# Working through a minibinder for a YopX domain protein

The starting design is a 91-residue minibinder that lays its first strand alongside a strand of its target, the YopX protein domain-containing protein from *Segatella copri*.

Target sequence: MKIKIQEIKDRGNDEERIVLKVLEDCNLCRYLVLDTTFDKDGNLSNKNRHVYAFGDVPVRKGDYVVLYTKVGNDVRQTNANGTTSYFFYWNMLNHIWNNERDIAFLVHYDEWDRLESKD

Starting binder: MTEKERLRAVARALAEKIAEGKNLKVDLLSITLEGRPFVVLKVRDKEVNRPNQFLYAILARLKSPDTLIAEVEGGPVFTFDAKTKELKRIQ

A model of the two together, with the target as the first chain:
């Protein structure tokens, strides 16, 4: 993992967001953010499963990646120390992490396949 | 066959069922959550070129050797049997 979850901010408010820290130069295209809950037995709950897939975005060590749940347009901003903050928007109508038991996963994938239908 | 390989095979059968007779692309992303294998199925309109735009996502894991348990994003939980091609809503 070259990116970590730093924190989830403003749970259940208009500015609800997950803040990621870039630990090493990489590209966001192999990372997903998921919300989910585990039940008492450690199995995945069937509640609040949402997936955000980043696009092809090169990032550098020390950058921040901020994913808002609300509607917005992607933007980047240069920080005072010369690093970049990247702002992304899930475009959800409702908050995702307003329950304190809701958790986030930052997941990297290496294996994938594609199926296309012509019909 | 490993659990991961079996999961990918059954998830591909689900993707075939979803895309049958439709104009869709399905990406099958192999992930691990808390040391357990899952597949994310990203279902997209074939004409959409933006990789982060999709109609919906499905998070799936093996329930048994030929059966998935899966959740549509914001929607139902279901099982899929790769032998019978049957979907059964359970939540």

Binder residues 24, 26, 28 and 30 form backbone hydrogen bonds with target Ser117, Leu115, Asp113 and Glu111, respectively. The binder's first helix adds salt bridges, while its Leu29, Ile31 and Leu33 cover hydrophobic target side chains.

All structures and binding effects here are predicted by computation, not measured in a laboratory. Each design changes the best binder so far, called the parent.

## 1. Arg12Lys, Asp27Glu, Ala57Gly

Q: Binder Arg12 and Asp27 form salt bridges with target Asp113 and Arg114, and Ala57 rests on target Val51. Are Arg12Lys, Asp27Glu and Ala57Gly worth making?

A: Probably not; binding is predicted to fall sharply. No reliable bound arrangement emerges. Both charges are kept, so side-chain geometry may matter, or glycine may loosen its strand.

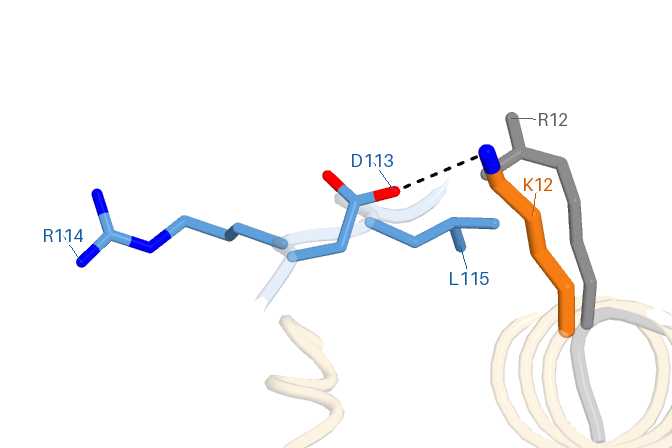
Arg12Lys beside target Asp113 and Leu115, with the old side chain gray, the new one orange and target residues blue. Dashes in these pictures mark polar contacts in a single prediction; the text follows the consensus of the predictions, so the two can differ.

## 2. Glu71Tyr, Pro76Ala

Q: Binder Glu71, in strand 4, lies against target Asn46, while Pro76 has no steady partner. Is binding preserved, improved or reduced following Glu71Tyr and Pro76Ala?

A: Improved, by prediction, and this becomes the parent. Tyr71 meets target Leu44 and Arg49, Ala76 grazes that arginine, and binder Val40 gains contact with target Leu32. The ring may offer a better packing surface than glutamate, though neither change is tested alone.

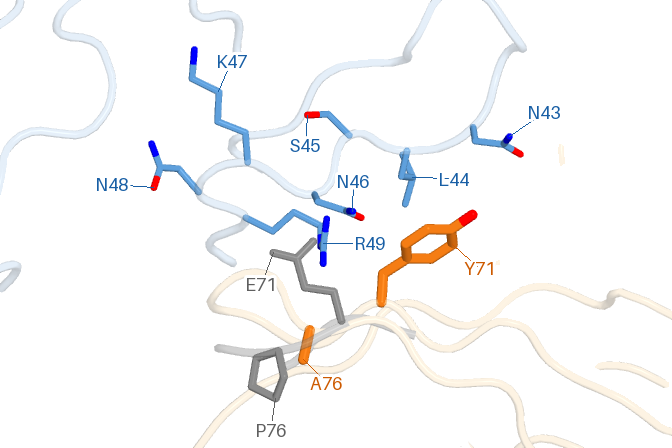
Glu71Tyr and Pro76Ala near target Leu44, Asn46 and Arg49.

## 3. Asp27Phe, Arg44His, Ala76Val

Q: Target Arg114 pairs with binder Asp27 but also sits near the like-charged binder Arg44. Ala76 brushes target Arg49. How would Asp27Phe, Arg44His and Ala76Val change the interaction?

A: They are expected to weaken it greatly, leaving the binder's placement uncertain. Losing the salt bridge may outweigh any relief from repulsion.

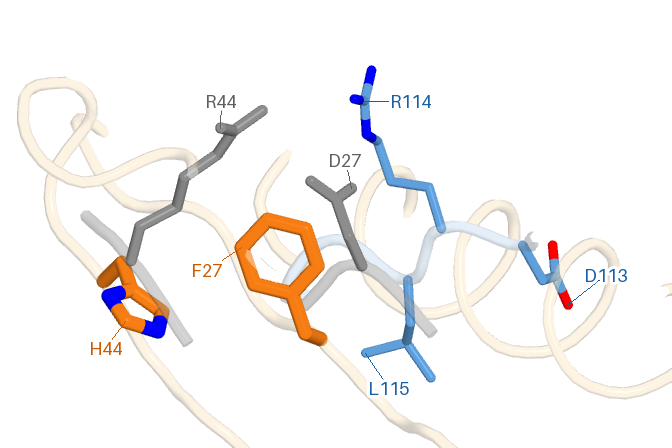
Asp27Phe and Arg44His, overlaid on the parent's pose, near target Arg114.

## 4. Lys25Thr, Asn52Gly, Gln91Asn

Q: Binder Lys25 lies against target Arg114 and Glu116, Asn52 against target Tyr52, and Gln91 hydrogen-bonds to target Asn46. Would swapping the parent for the Lys25Thr, Asn52Gly, Gln91Asn variant improve binding?

A: No, it is predicted to be a lateral move, so the parent stays. Thr25 keeps the packing without the like charge, while Gly52 and Asn91 only skim the target. Small gains and losses may cancel.

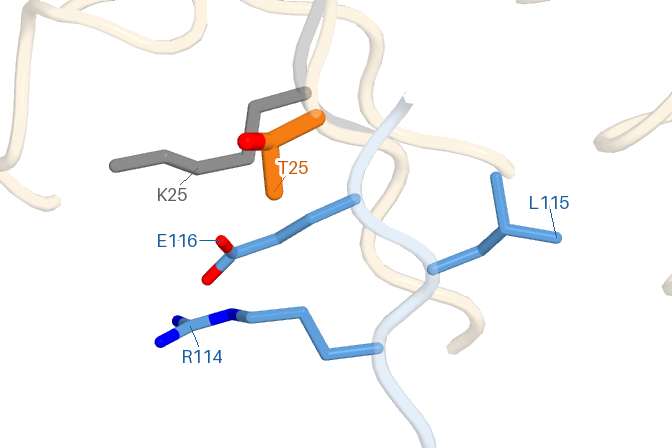
Lys25Thr beside target Arg114 and Glu116.

## 5. Ala19Ile, Phe38Tyr, Arg44Lys

Q: In the binder's helix, Ala19 scarcely reaches target Leu115 and Ser117. In strand 2, Phe38 contacts target Leu44, and Arg44 sits near target Arg114. Are Ala19Ile, Phe38Tyr and Arg44Lys worth it?

A: Probably, yes. A gain in binding is predicted, and all three carry forward. Ile19 settles against target Leu115, Glu116 and Ser117, while the other two keep their neighbours. The larger side chain plausibly fills a gap, although its contribution is not isolated.

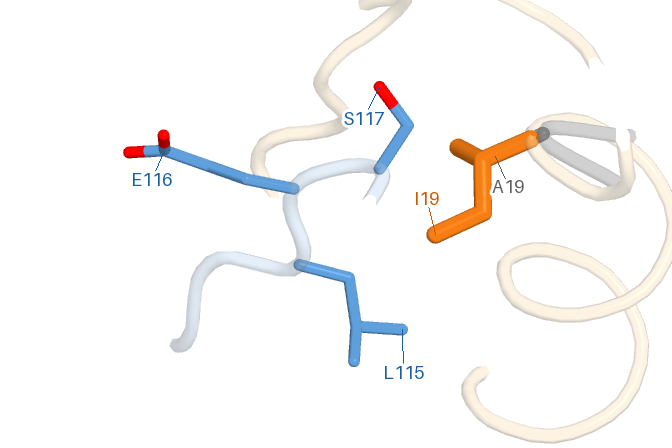
Ala19Ile with target Leu115, Glu116 and Ser117.

## 6. Glu34Asp, Lys42Leu

Q: Binder loop residue Glu34 leans on target Phe38 and Phe105, and Lys42, in strand 2, on target Ala53. Is binding preserved, improved or reduced following Glu34Asp and Lys42Leu?

A: Greatly reduced, the prediction says, with no dependable complex. The shorter aspartate may fail to reach the two rings.

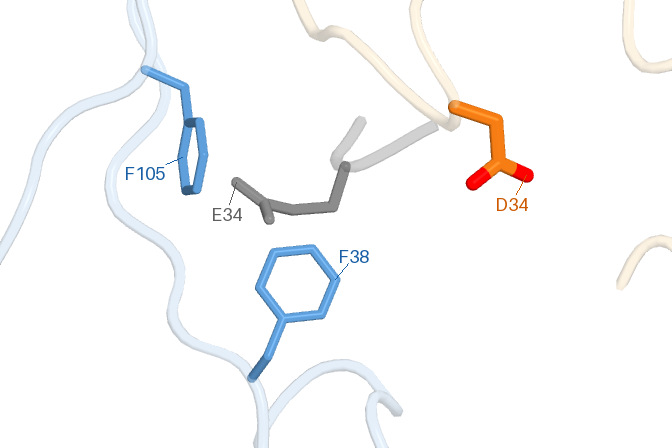
Glu34Asp, overlaid on the parent's pose, near target Phe38 and Phe105.

## 7. Ala15Val, Pro51Met

Q: Binder Ala15, in the helix, grazes target Leu115, and loop residue Pro51 sits on target Phe54 and Gly55. How would Ala15Val and Pro51Met change the interaction?

A: They would weaken it severely, as modelled, and no clear docking position emerges. Proline's rigidity may shape the loop, and branched valine generally suits helices less well than alanine.

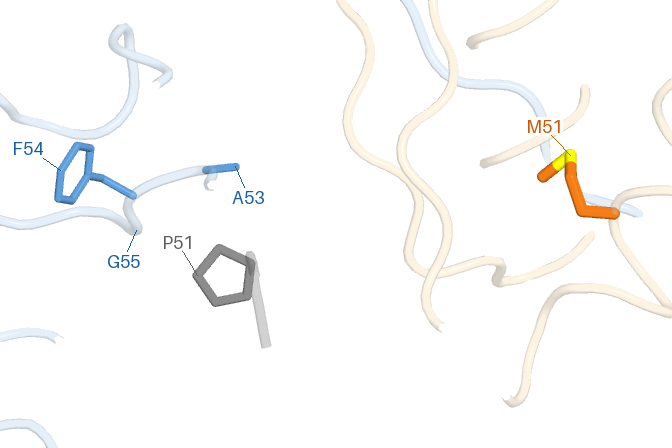
Pro51Met, overlaid on the parent's pose, near target Phe54 and Gly55.

## 8. Val26Ile, Lys42Leu, Tyr71Phe

Q: Binder Val26 pairs backbones with target Leu115, Lys42 contacts target Ala53, and Tyr71 meets target Leu44 and Arg49. Would adopting Val26Ile, Lys42Leu and Tyr71Phe improve on the parent?

A: Yes, an improvement is predicted, making this the new parent. Ile26 and Phe71 keep those contacts, so the tyrosine hydroxyl seems dispensable, and Leu42 lightly touches target Val51 and Ala53. The contacts do not explain the gain. Tolerance of Leu42 here points suspicion at Glu34Asp in design 6.

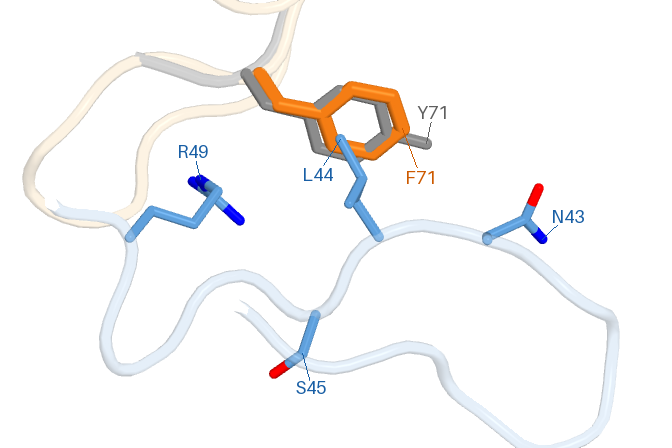
Tyr71Phe beside target Leu44 and Arg49.

## 9. Lys22His, Leu24Gln, Pro51Tyr

Q: Binder Lys22 and Leu24 hydrogen-bond through their backbones to target Ser117, and Pro51 covers target Phe54 and Gly55. Are Lys22His, Leu24Gln and Pro51Tyr worth trying?

A: Probably not; predicted binding drops steeply, with no trustworthy placement. Losing the proline may again matter, or polar glutamine may unsettle the start of strand 1.

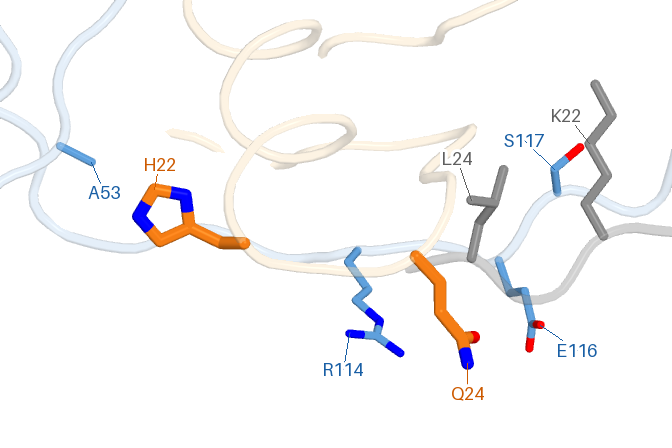
Leu24Gln and Lys22His near target Glu116 and Ser117.

## 10. Ser30Tyr, Leu33Ile, Asn52Ile

Q: Binder Ser30 pairs with target Glu111, Leu33 nestles against target Leu34 and Phe105, and Asn52 contacts target Tyr52. Is binding preserved, improved or reduced following Ser30Tyr, Leu33Ile and Asn52Ile?

A: Much reduced, by prediction. Tyr30 adds target Trp112, and some contacts appear elsewhere, but Ile33 only brushes target Leu34 and Ile52 loses its partner. Binder Glu34 also leaves target Phe105, and Pro51 leaves target Phe54 and Gly55. Isoleucine's branching near the backbone may disturb both patches.

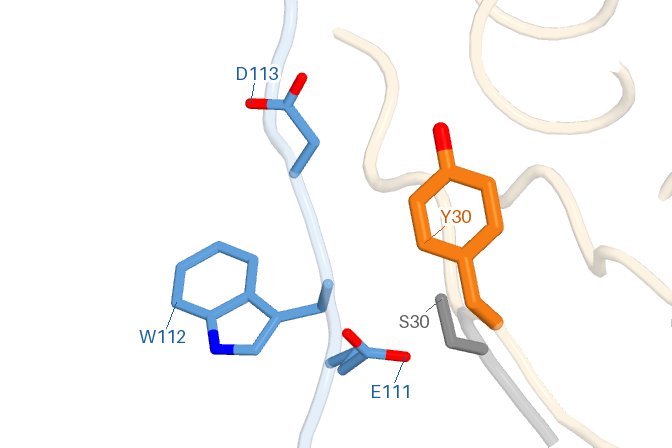
Ser30Tyr beside target Glu111 and Trp112.

## 11. Arg12Leu, Leu59Phe, Glu73Asp

Q: Binder Arg12 bridges to target Asp113, Leu59 in strand 3 contacts target Leu44, and Glu73 skims target residues 49 to 51. How would Arg12Leu, Leu59Phe and Glu73Asp change the interaction?

A: They are predicted to weaken it drastically, leaving the complex unresolved. Leucine cannot keep the salt bridge, and phenylalanine may crowd target Leu44.

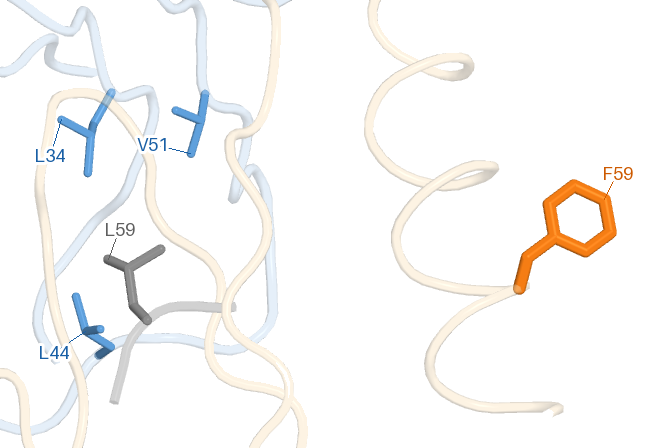
Leu59Phe, overlaid on the parent's pose, near target Leu34, Leu44 and Val51.

## 12. Lys46Leu, Phe71Leu

Q: Binder loop residue Lys46 hydrogen-bonds to the backbone of target Ser117, and Phe71 rests on target Leu44 and Arg49. Would switching to Lys46Leu and Phe71Leu improve binding?

A: No, a large setback is predicted, without a convincing bound structure. A hydrogen bond donor and an aromatic ring both disappear, and either loss could be responsible.

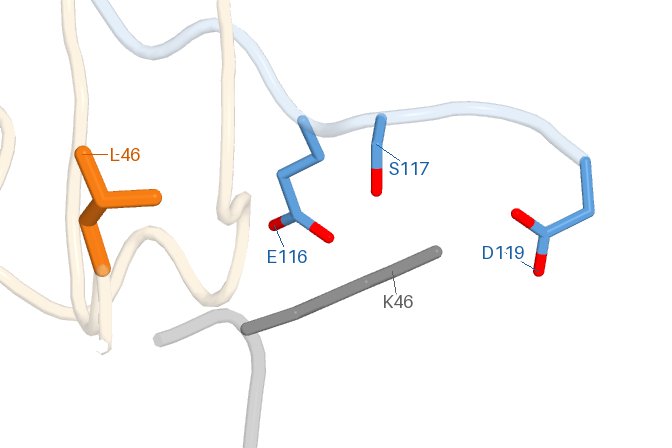
Lys46Leu, overlaid on the parent's pose, near target Glu116, Ser117 and Asp119.

## 13. Lys22Glu, Leu28Met

Q: The backbone of binder Lys22 bonds to target Ser117, while Leu28 both pairs with and presses against target Asp113. Are Lys22Glu and Leu28Met worthwhile?

A: Probably not; binding is expected to fall a long way, and the docking is uncertain. Glutamate may be repelled by the target's acidic end, or flexible methionine may support the strand less well.

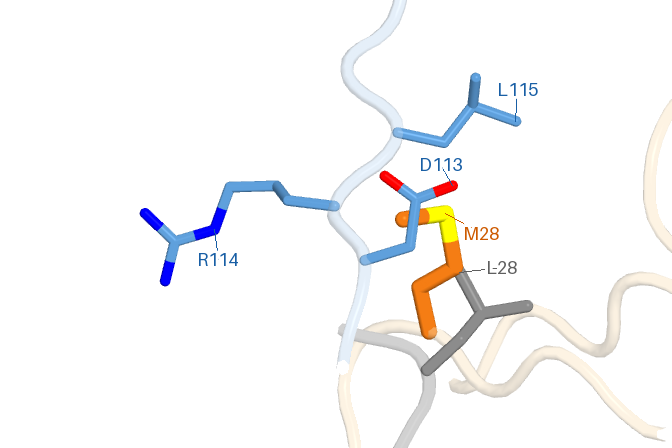
Leu28Met, overlaid on the parent's pose, near target Asp113 and Leu115.

## 14. Leu24Arg, Ser30Arg, Val77Glu

Q: Binder Leu24 and Ser30 pair with target Ser117 and Glu111, and Val77 grazes target Asn46 and Arg49. Is binding preserved, improved or reduced following Leu24Arg, Ser30Arg and Val77Glu?

A: Reduced, as computed. The strand pairing survives, Arg30 adds salt bridges to target Asp110 and Glu111, and Glu77 contacts target Asn46. These contacts do not explain the decline; burying new charges may carry a cost.

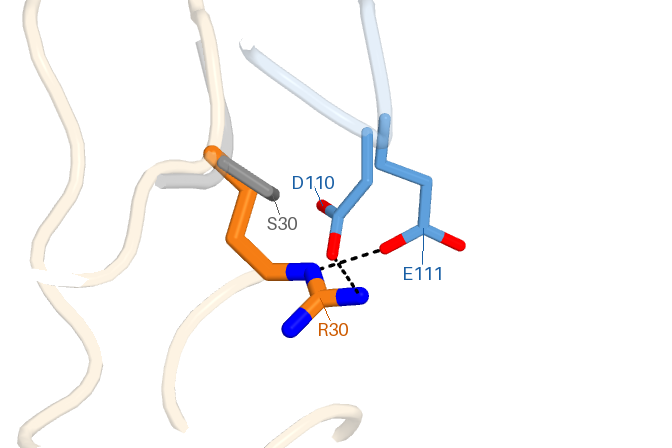
Ser30Arg beside target Asp110 and Glu111.

## 15. Lys22Leu, Lys25Val, Leu42Trp

Q: Binder Lys22 bonds to target Ser117, Lys25 lies on target Glu116 near Arg114, and Leu42 just reaches target Val51 and Ala53. How would Lys22Leu, Lys25Val and Leu42Trp change the interaction?

A: They would weaken it markedly in the prediction, which finds no reliable fit. Tryptophan may be too bulky here, though removing two lysines could also contribute.

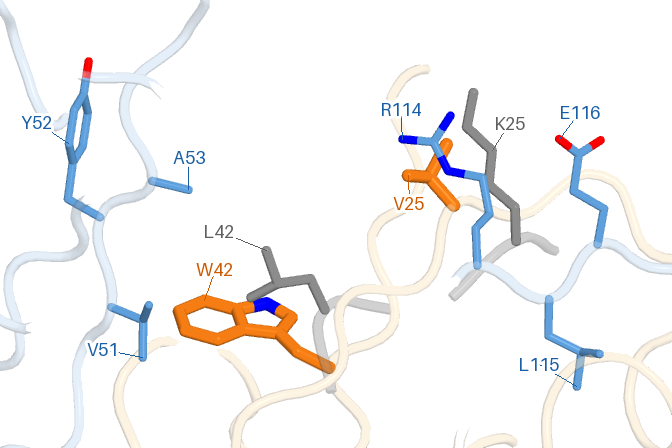
Leu42Trp and Lys25Val, overlaid on the parent's pose, near target Val51, Ala53, Arg114 and Glu116.

## 16. Asp27Pro, Leu28Tyr, Arg61Met

Q: Binder Asp27 bridges to target Arg114, Leu28 pairs with target Asp113, and Arg61 hydrogen-bonds to target Asn43. Would trading the parent for Asp27Pro, Leu28Tyr and Arg61Met improve binding?

A: No, a major setback is predicted, with no credible placement. Proline removes the salt bridge and probably distorts the pairing strand, while methionine gives up arginine's hydrogen bonding.

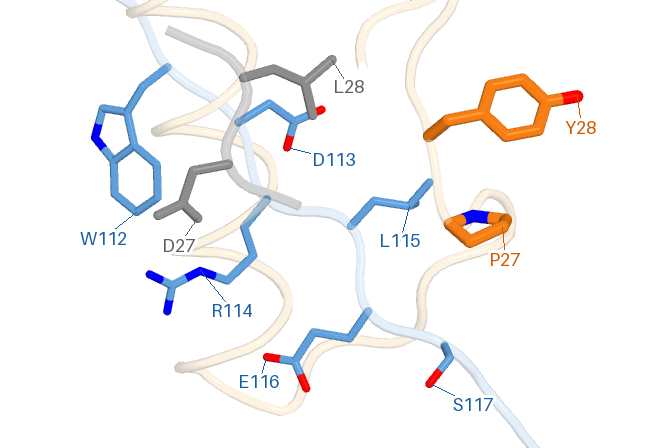
Leu28Tyr and Asp27Pro, overlaid on the parent's pose, along target Trp112 to Ser117.

## What this target wants from a binder

Design 8 is the best overall, with a confidently modelled interface and far better predicted binding than the start. It carries Ala19Ile, Val26Ile, Phe38Tyr, Lys42Leu, Arg44Lys, Glu71Phe and Pro76Ala.

Final binder: MTEKERLRAVARALAEKIIEGKNLKIDLLSITLEGRPYVVLLVKDKEVNRPNQFLYAILARLKSPDTLIAFVEGGAVFTFDAKTKELKRIQ

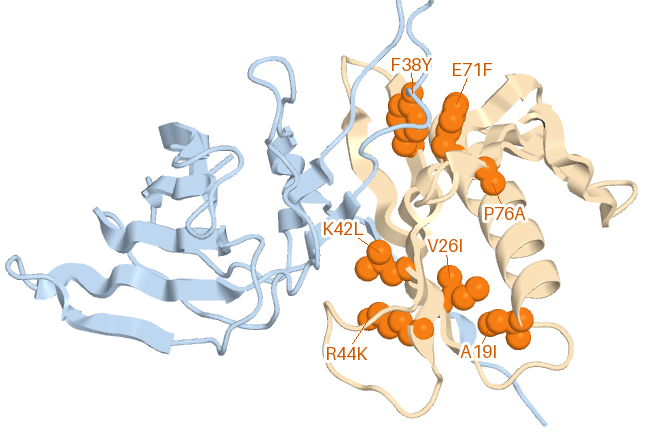
The final complex, with the target pale blue, the binder pale orange and side chains that differ from the start as orange spheres.

The predictions favor an intact binder strand at positions 24 to 30, paired with target residues 111 to 117. Beside it, they favor binder Arg12 and Asp27 opposite target Asp113 and Arg114, and a larger aliphatic side chain at 19 over target Leu115.

Elsewhere they favor an aromatic ring at binder position 71 against target Leu44 and Arg49. Hydrophobic binder Leu29, Ile31 and Leu33 supply further packing, with Glu34 and Pro51 resting on target phenylalanines.

The predictions argue against replacing binder Arg12, Lys22, Asp27 or Pro51, shortening Glu34, or putting bulky rings at 28, 42 or 59, and extra salt bridges do not guarantee a gain. Because the changes all come in groups, each single-position preference remains an inference.